The target is a molybdenum transporter from Epsilonproteobacteria, possibly a single domain: MDIKGNFWIEKEGKSFLGRGRIELLKKIDKYGSISKAAKEMKMSYKAAWDAVDIINNLAKERVVEKISGGKGGGGTRLTEYGKKLIDMFESAQKIFESDLKALEEFFNKKI

The starting design is an 80-residue minibinder: KIKLNAELKSDPGGKIKLEIEFDFNDDDKDDDDEVNKLLRTDDTELEATLKKILLRLREAFGEVLGDDVTFEVEFVVDDD

In silico complex, binder last:
């Protein structure tokens, strides 16, 4: 028996942070572009932009900001707060995965 | 397969949600029955474990979420 798990955060009744959105943010920072990040994740530009907009509106500080002057979403990066949120989520993800392994071992032993 | 859902509410409008899925091998019919039995008889222990997991996740997000916390768990068994 295998146990799999997922966790995410909602704010104001909306999806705020989860594995997919954290990956999107990381790719935005890597490529400097929402458009390029969307292509890499095989999602539409509109879906990626909407996710970024929701994240920015729900966060205490801006997470994704424009840098001057690019065409079509060029010149985009994470803020320092955005990088902090990623670090917090990834730390929580490691804790969650450790807890899932412990739970899996518990059920496999008990059965 | 069996799915569990749990959530921790933190101040108005904040939630941490989790979903756990038990996935049984082809020869694990007895394991499916045993997990269903444990969910029915050890409900309190599993619920406490899920609460601990959610509270550990909340601690990582303390700056993002508020201080008032309500724990809620829902057992949803998806039949095969």
């Amino acid at each position: 028996m295998d146990i799999k798990g997922n966790f995410w955060i909602e704010k104001e009744g909306k999806s705020f942070l989860g594995r997919g959105r954290i990956e999107l943010l990381k790719k935005i920072d890597k490529y400097g572009s929402i458009s390029k990040a969307a292509k890499e994740m095989k999602m539409s530009y509109k879906a990626a932009w909407d996710a970024v907009d929701i994240i920015n509106n729900l966060a205490k500080e801006r997470v994704v900001e424009k840098i001057s002057g690019g065409k079509g979403g060029g010149g985009t990066r994470l803020t320092e707060y955005g990088k902090k949120l990623i670090d917090m989520f990834e730390s929580a993800q490691k804790i969650f995965e450790s807890d899932l392994k412990a739970l899996e071992e518990f059920f496999n032993k008990k059965i | 397969k069996i799915k569990l859902n749990a959530e921790l509410k933190s101040d108005p409008g904040g939630k941490i949600k989790l979903e756990i899925e038990f996935d049984f091998n082809d020869d694990d019919k007895d394991d499916d029955d045993e997990v269903n039995k444990l969910l029915r008889t050890d409900d309190t222990e599993l619920e406490a474990t899920l609460k601990k997991i959610l509270l550990r996740l909340r601690e990582a997000f303390g700056e993002v979420l508020g201080d008032d916390v309500t724990f809620e768990v829902e057992f949803v068994v998806d039949d095969d």

The site combines a target strand, roughly D2 to E10, with a largely hydrophobic helical face running from M88 toward I111. The binder's second strand pairs with the target strand through backbone hydrogen bonds, while its two helices cover the helical face. Every structure and outcome here is computed rather than measured. Each mutant is compared with the parent sequence, the best design so far.

## Mutant 1

The binder carrying I16V, E19N, E21R and A60F is predicted to bind far worse than the parent sequence. In the parent, strand residues E19 and E21 pair with target N6 and K4, and helical A60 meets target A92. The mutant cannot be placed reliably, so contacts do not explain the loss.

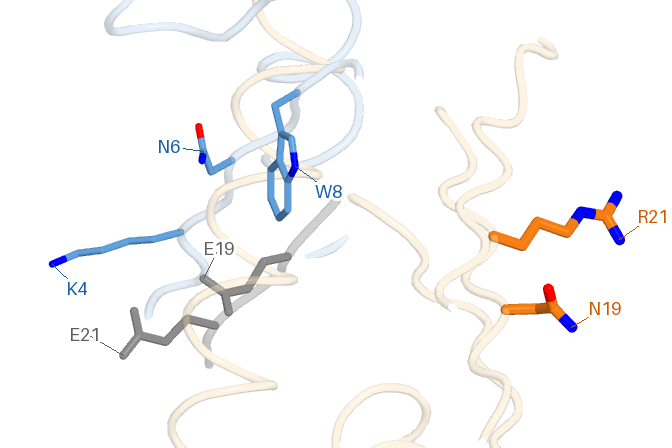
E19N and E21R are overlaid on the parent pose near target K4, N6 and W8, with old side chains gray, new ones orange and target residues blue. Dashes in these pictures mark polar contacts in a single prediction; a bond that most other predictions lack is treated as absent in the text.

## Mutant 2

Given E19N, F22V and V76K, predicted affinity stays about the same, and the parent is retained. On the binder strand, N19 keeps its backbone bond but leaves target W8, while the smaller V22 still reaches target M1, I3 and F107. Loop position 76 makes no lasting contact either way.

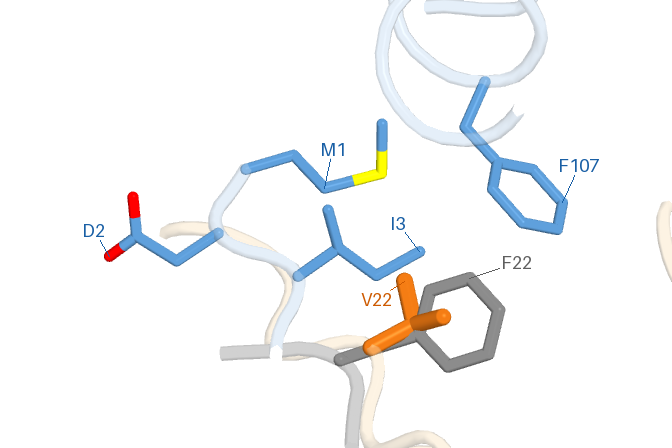
F22V is shown with target M1, D2, I3 and F107.

## Mutant 3

The prediction for G14R, E19D, V64T and L65M is much worse binding. In the parent, G14, V64 and L65 only graze the target around I9 to K11, and E19 rests on target W8. No reliable pose emerges, leaving the cause unresolved.

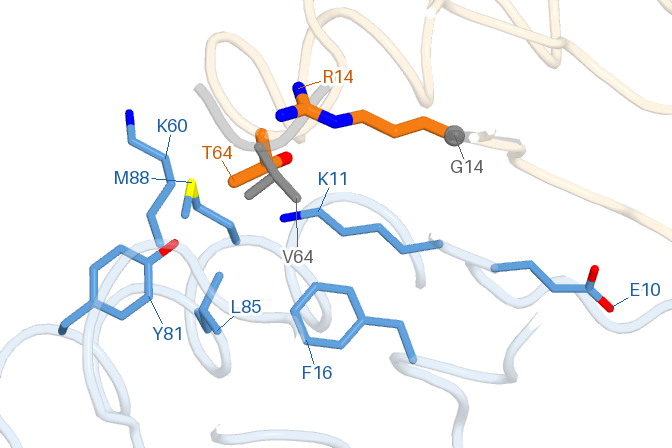
V64T and G14R are shown with target E10, K11, F16, K60, Y81, L85 and M88.

## Mutant 4

With E19N, D23F and A60I, the binder is predicted to hold the target more firmly, and this becomes the parent sequence. Binder N19 and F23 keep their backbone bonds, N19 losing target W8 and F23 gaining packing on target K4. Where alanine met only target A92, I60 also reaches M88 and I95. Added nonpolar burial plausibly helps, although no replacement is tested alone.

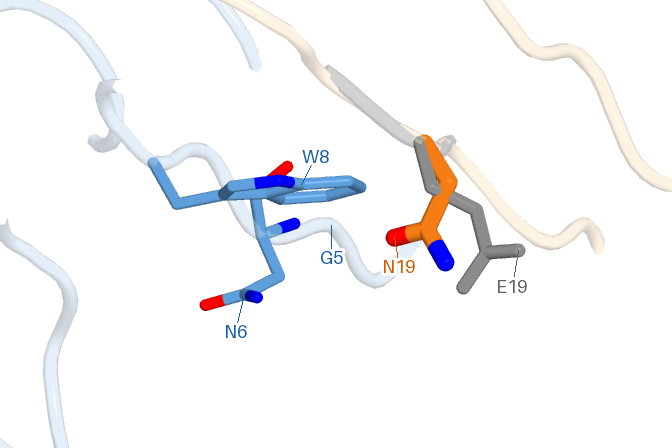
E19N is shown with target G5, N6 and W8.

## Mutant 5

Versus the parent sequence, the N19E, F23Y, L57W mutant is predicted to be much the weaker binder. Both strand positions keep their contacts. Helical L57 sits among target F7, A92 and F96, whereas W57 loses A92, and binder L18 also leaves target F96. Tryptophan may be too bulky for this junction of strand and helix.

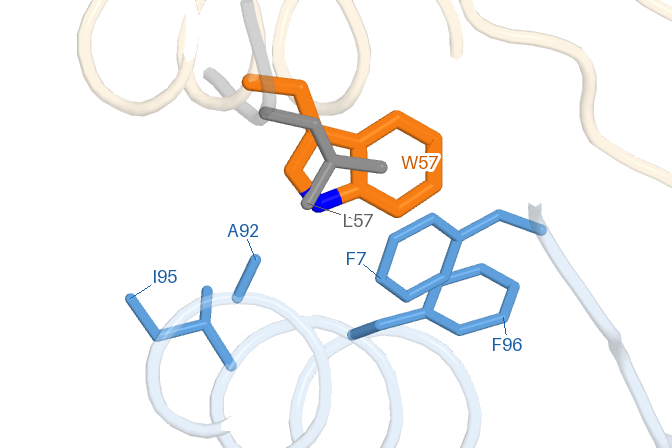
L57W is shown with target F7, A92, I95 and F96.

## Mutant 6

The binder carrying I16T, F22L and F24I falls far short of the parent in predicted binding. The original residues, along the strand and following loop, cover target I9, M1, I3 and F107; their replacements make no lasting contact. The pose shifts, and backbone bonds to target W8 and E10 disappear. Side-chain packing may therefore help keep the strands paired.

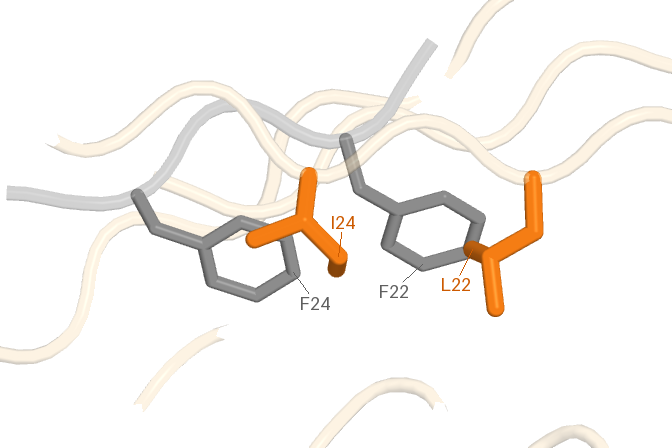
F22L and F24I are shown with the parent overlaid on the new pose and no target residue nearby.

## Mutant 7

Given I16M, E21Y and E34I, affinity is expected to drop sharply. On the binder strand, M16 loses target I9 and Y21 loses the backbone bond to target K4. Helical I34 still meets target I111, but binder D31 and V35 no longer do. The damage cannot be assigned to one replacement.

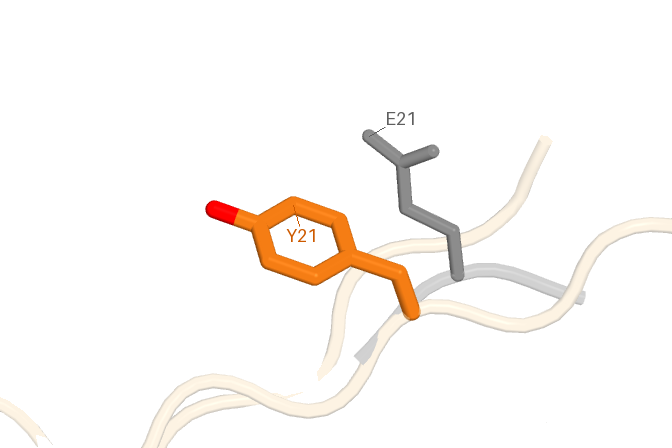
E21Y is shown with the parent overlaid on the new pose and no target residue nearby.

## Mutant 8

For G14W, F22M, L38A and L39E, the forecast is worse binding. On the strand, W14 gains packing on target I9, K11 and F16, and M22 keeps its predecessor's partners. In the first helix, however, A38 gives up target F107, K110 and I111, and E39 puts a charge where leucine brushed F107. The lost hydrophobic cover may outweigh the gains.

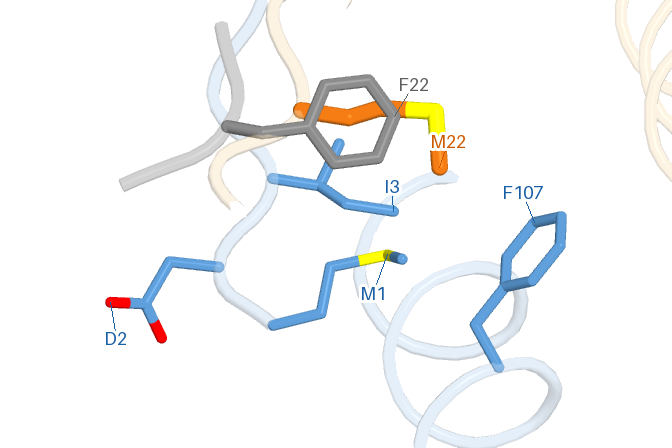
F22M is shown with target M1, D2, I3 and F107.

## Mutant 9

With D32Q, the modelled binder holds the target more firmly, and the replacement is carried forward. It removes a negative charge from an acidic stretch of the first helix. Neither residue makes lasting contact with the target, so contacts do not explain the gain.

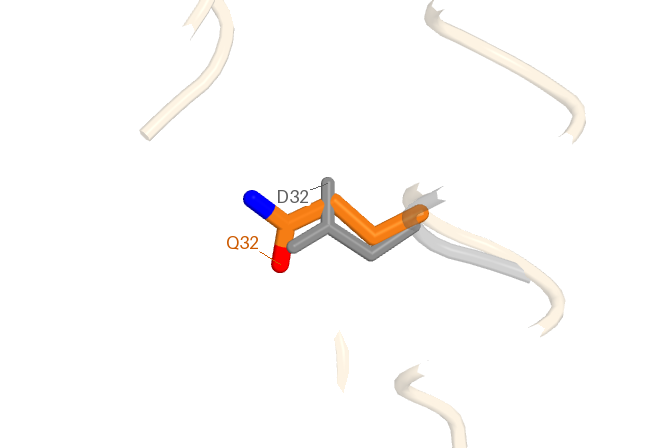
D32Q is shown with no target residue close enough to draw.

## Mutant 10

Versus the parent sequence, V35I is predicted to be about as good, and it is not kept. Both side chains reach from the first helix to target F107 and I111, so the extra carbon finds no new partner.

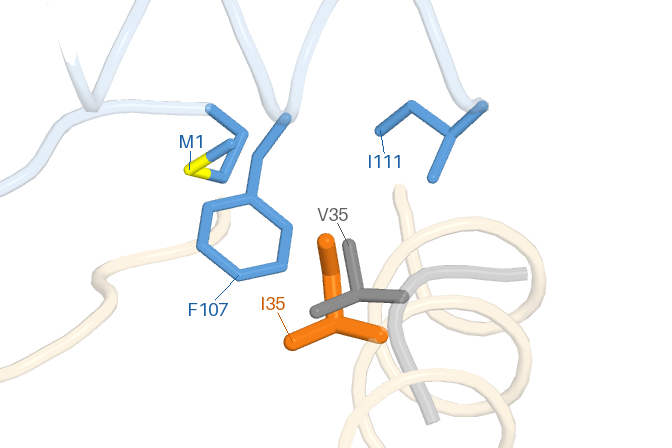
V35I is shown with target M1, F107 and I111.

## Mutant 11

The binder carrying F23W, L46M and R56Y roughly matches the parent in predicted binding and is set aside. Strand residue W23 adds packing on target D2, and helical M46 adds target L103. Binder Y56 retains target I95 but cannot form arginine's salt bridge with D99. Gains and losses may cancel.

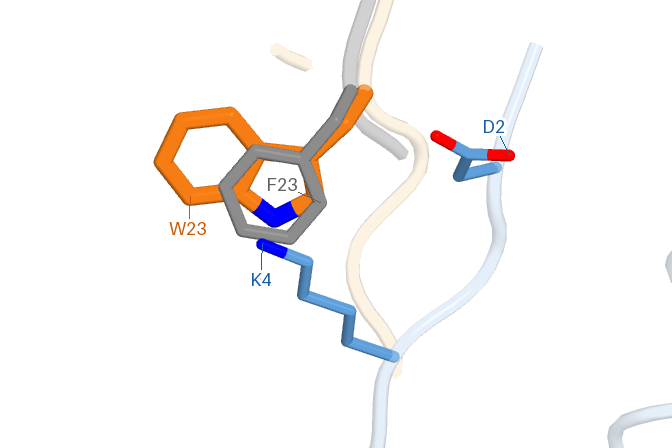
F23W is shown with target D2 and K4.

## Mutant 12

Given I60M, computed affinity stays about level, and the parent stands. Methionine keeps target S91, A92 and I95 but loses M88. This patch appears to accept either a branched or a flexible aliphatic chain.

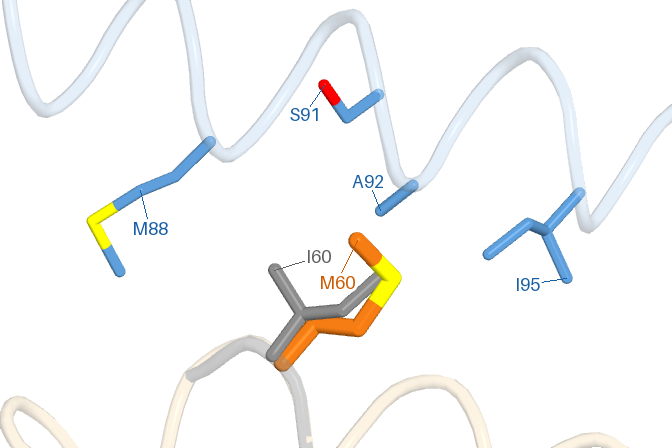
I60M is shown with target M88, S91, A92 and I95.

## Mutant 13

The prediction for V35D is far worse binding. Aspartate loses valine's contacts with target F107 and I111, and neighbouring binder residues D31, E34 and L38 lose contacts too. Burying a carboxylate against nonpolar side chains is costly, which probably loosens the first helix from the target.

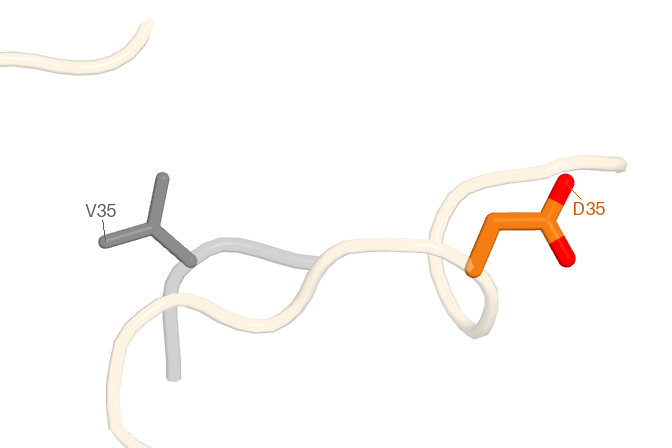
V35D is shown with the parent overlaid on the new pose and no target residue nearby.

## Mutant 14

With D28E, T49F, R56N and F75W, the binder is expected to hold the target more firmly, and all four enter the parent sequence. In the second helix, F49 covers target A102, L103 and F106, where threonine had no lasting contact, and N56 trades arginine's salt bridge to target D99 for a hydrogen bond. Loop residue E28 now hydrogen-bonds to the backbone of target M1, while position 75 remains outside the interface. The aromatic packing is a plausible contributor, but the credit belongs to the group.

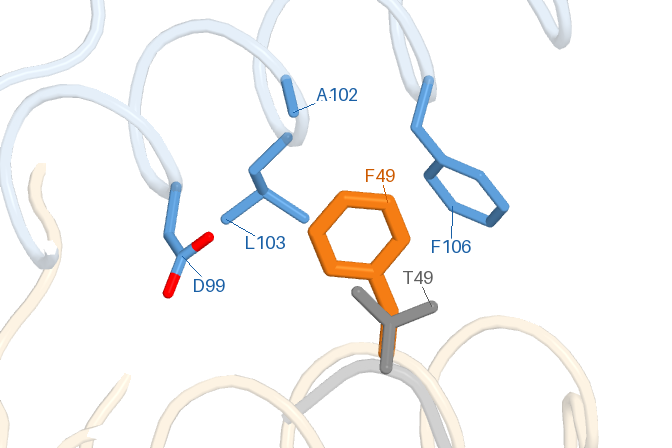
T49F is shown with target D99, A102, L103 and F106.

## Mutant 15

Versus the parent sequence, the V35I, E45D, E63K mutant is predicted to be the weaker binder. Binder I35, neutral alone earlier, adds target M1, and D45 preserves the salt bridge to target K110. At the second helix's end, K63 loses glutamate's bridge to target K84 and its packing on M88. Charge reversal near a lysine is the likeliest explanation.

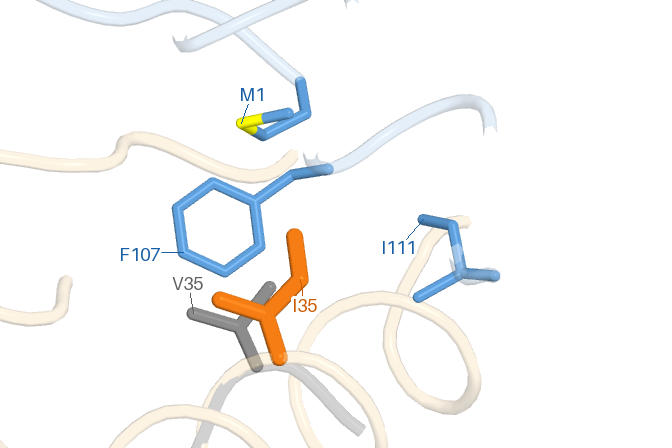
V35I is shown with target M1, F107 and I111.

## Mutant 16

The binder carrying K17V, I20L, I53V and E63Y underperforms the parent in predicted binding. On the strand, V17 loses the salt bridge to target E10, although binder K15 supplies another, and L20 exchanges target L100 and L103 for I3. Helical V53 keeps its partners, but Y63 loses them all. This again suggests, without isolating it, a role for binder E63.

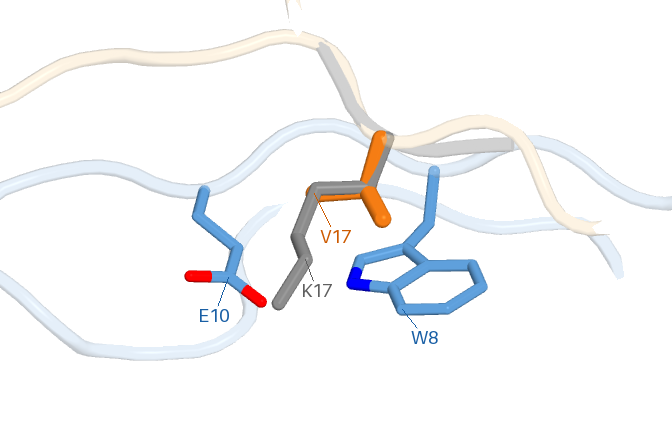
K17V is shown with target W8 and E10.

## The resulting design

The best design is mutant 14, with E19N, D23F, D28E, D32Q, T49F, R56N, A60I and F75W relative to the start, and far better predicted binding. Its sequence is: KIKLNAELKSDPGGKIKLNIEFFFNDDEKDDQDEVNKLLRTDDTELEAFLKKILLNLREIFGEVLGDDVTFEVEWVVDDD

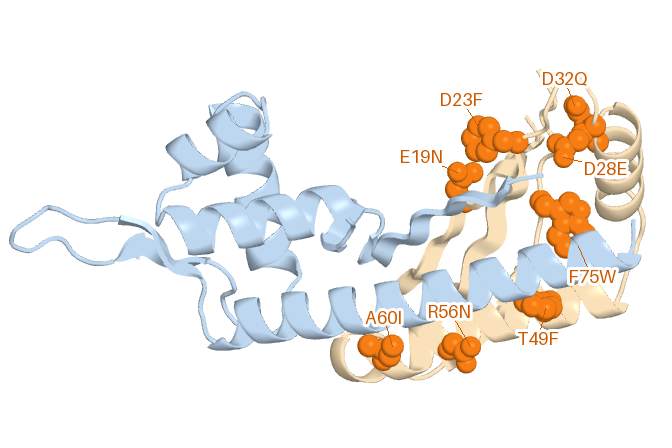
The final complex shows the target in pale blue and the binder in pale orange, with replaced side chains as orange spheres.

The predictions favor a binder whose residues 13 to 23 pair with the target backbone from E12 to D2, supported by hydrophobic side chains at binder positions 16, 18, 20 and 22. They also favor nonpolar cover along the target's helical face: binder V35 and L38 around target F107, an aromatic residue at 49 over target L103 and F106, and binder L57, I60 and F61 around target A92. Isoleucine serves about as well at 35, as does methionine at 60.

At the rim, the favored designs place acidic residues at binder positions 45 and 63, opposite target K110 and K84, and a hydrogen-bond donor at 56 for target D99. Glutamine is preferred to aspartate at 32. The clearest thing to avoid is aspartate at 35. Combined replacements also caution against tryptophan at 57, shortening L38, removing the acid at 63 and disturbing the strand pairing.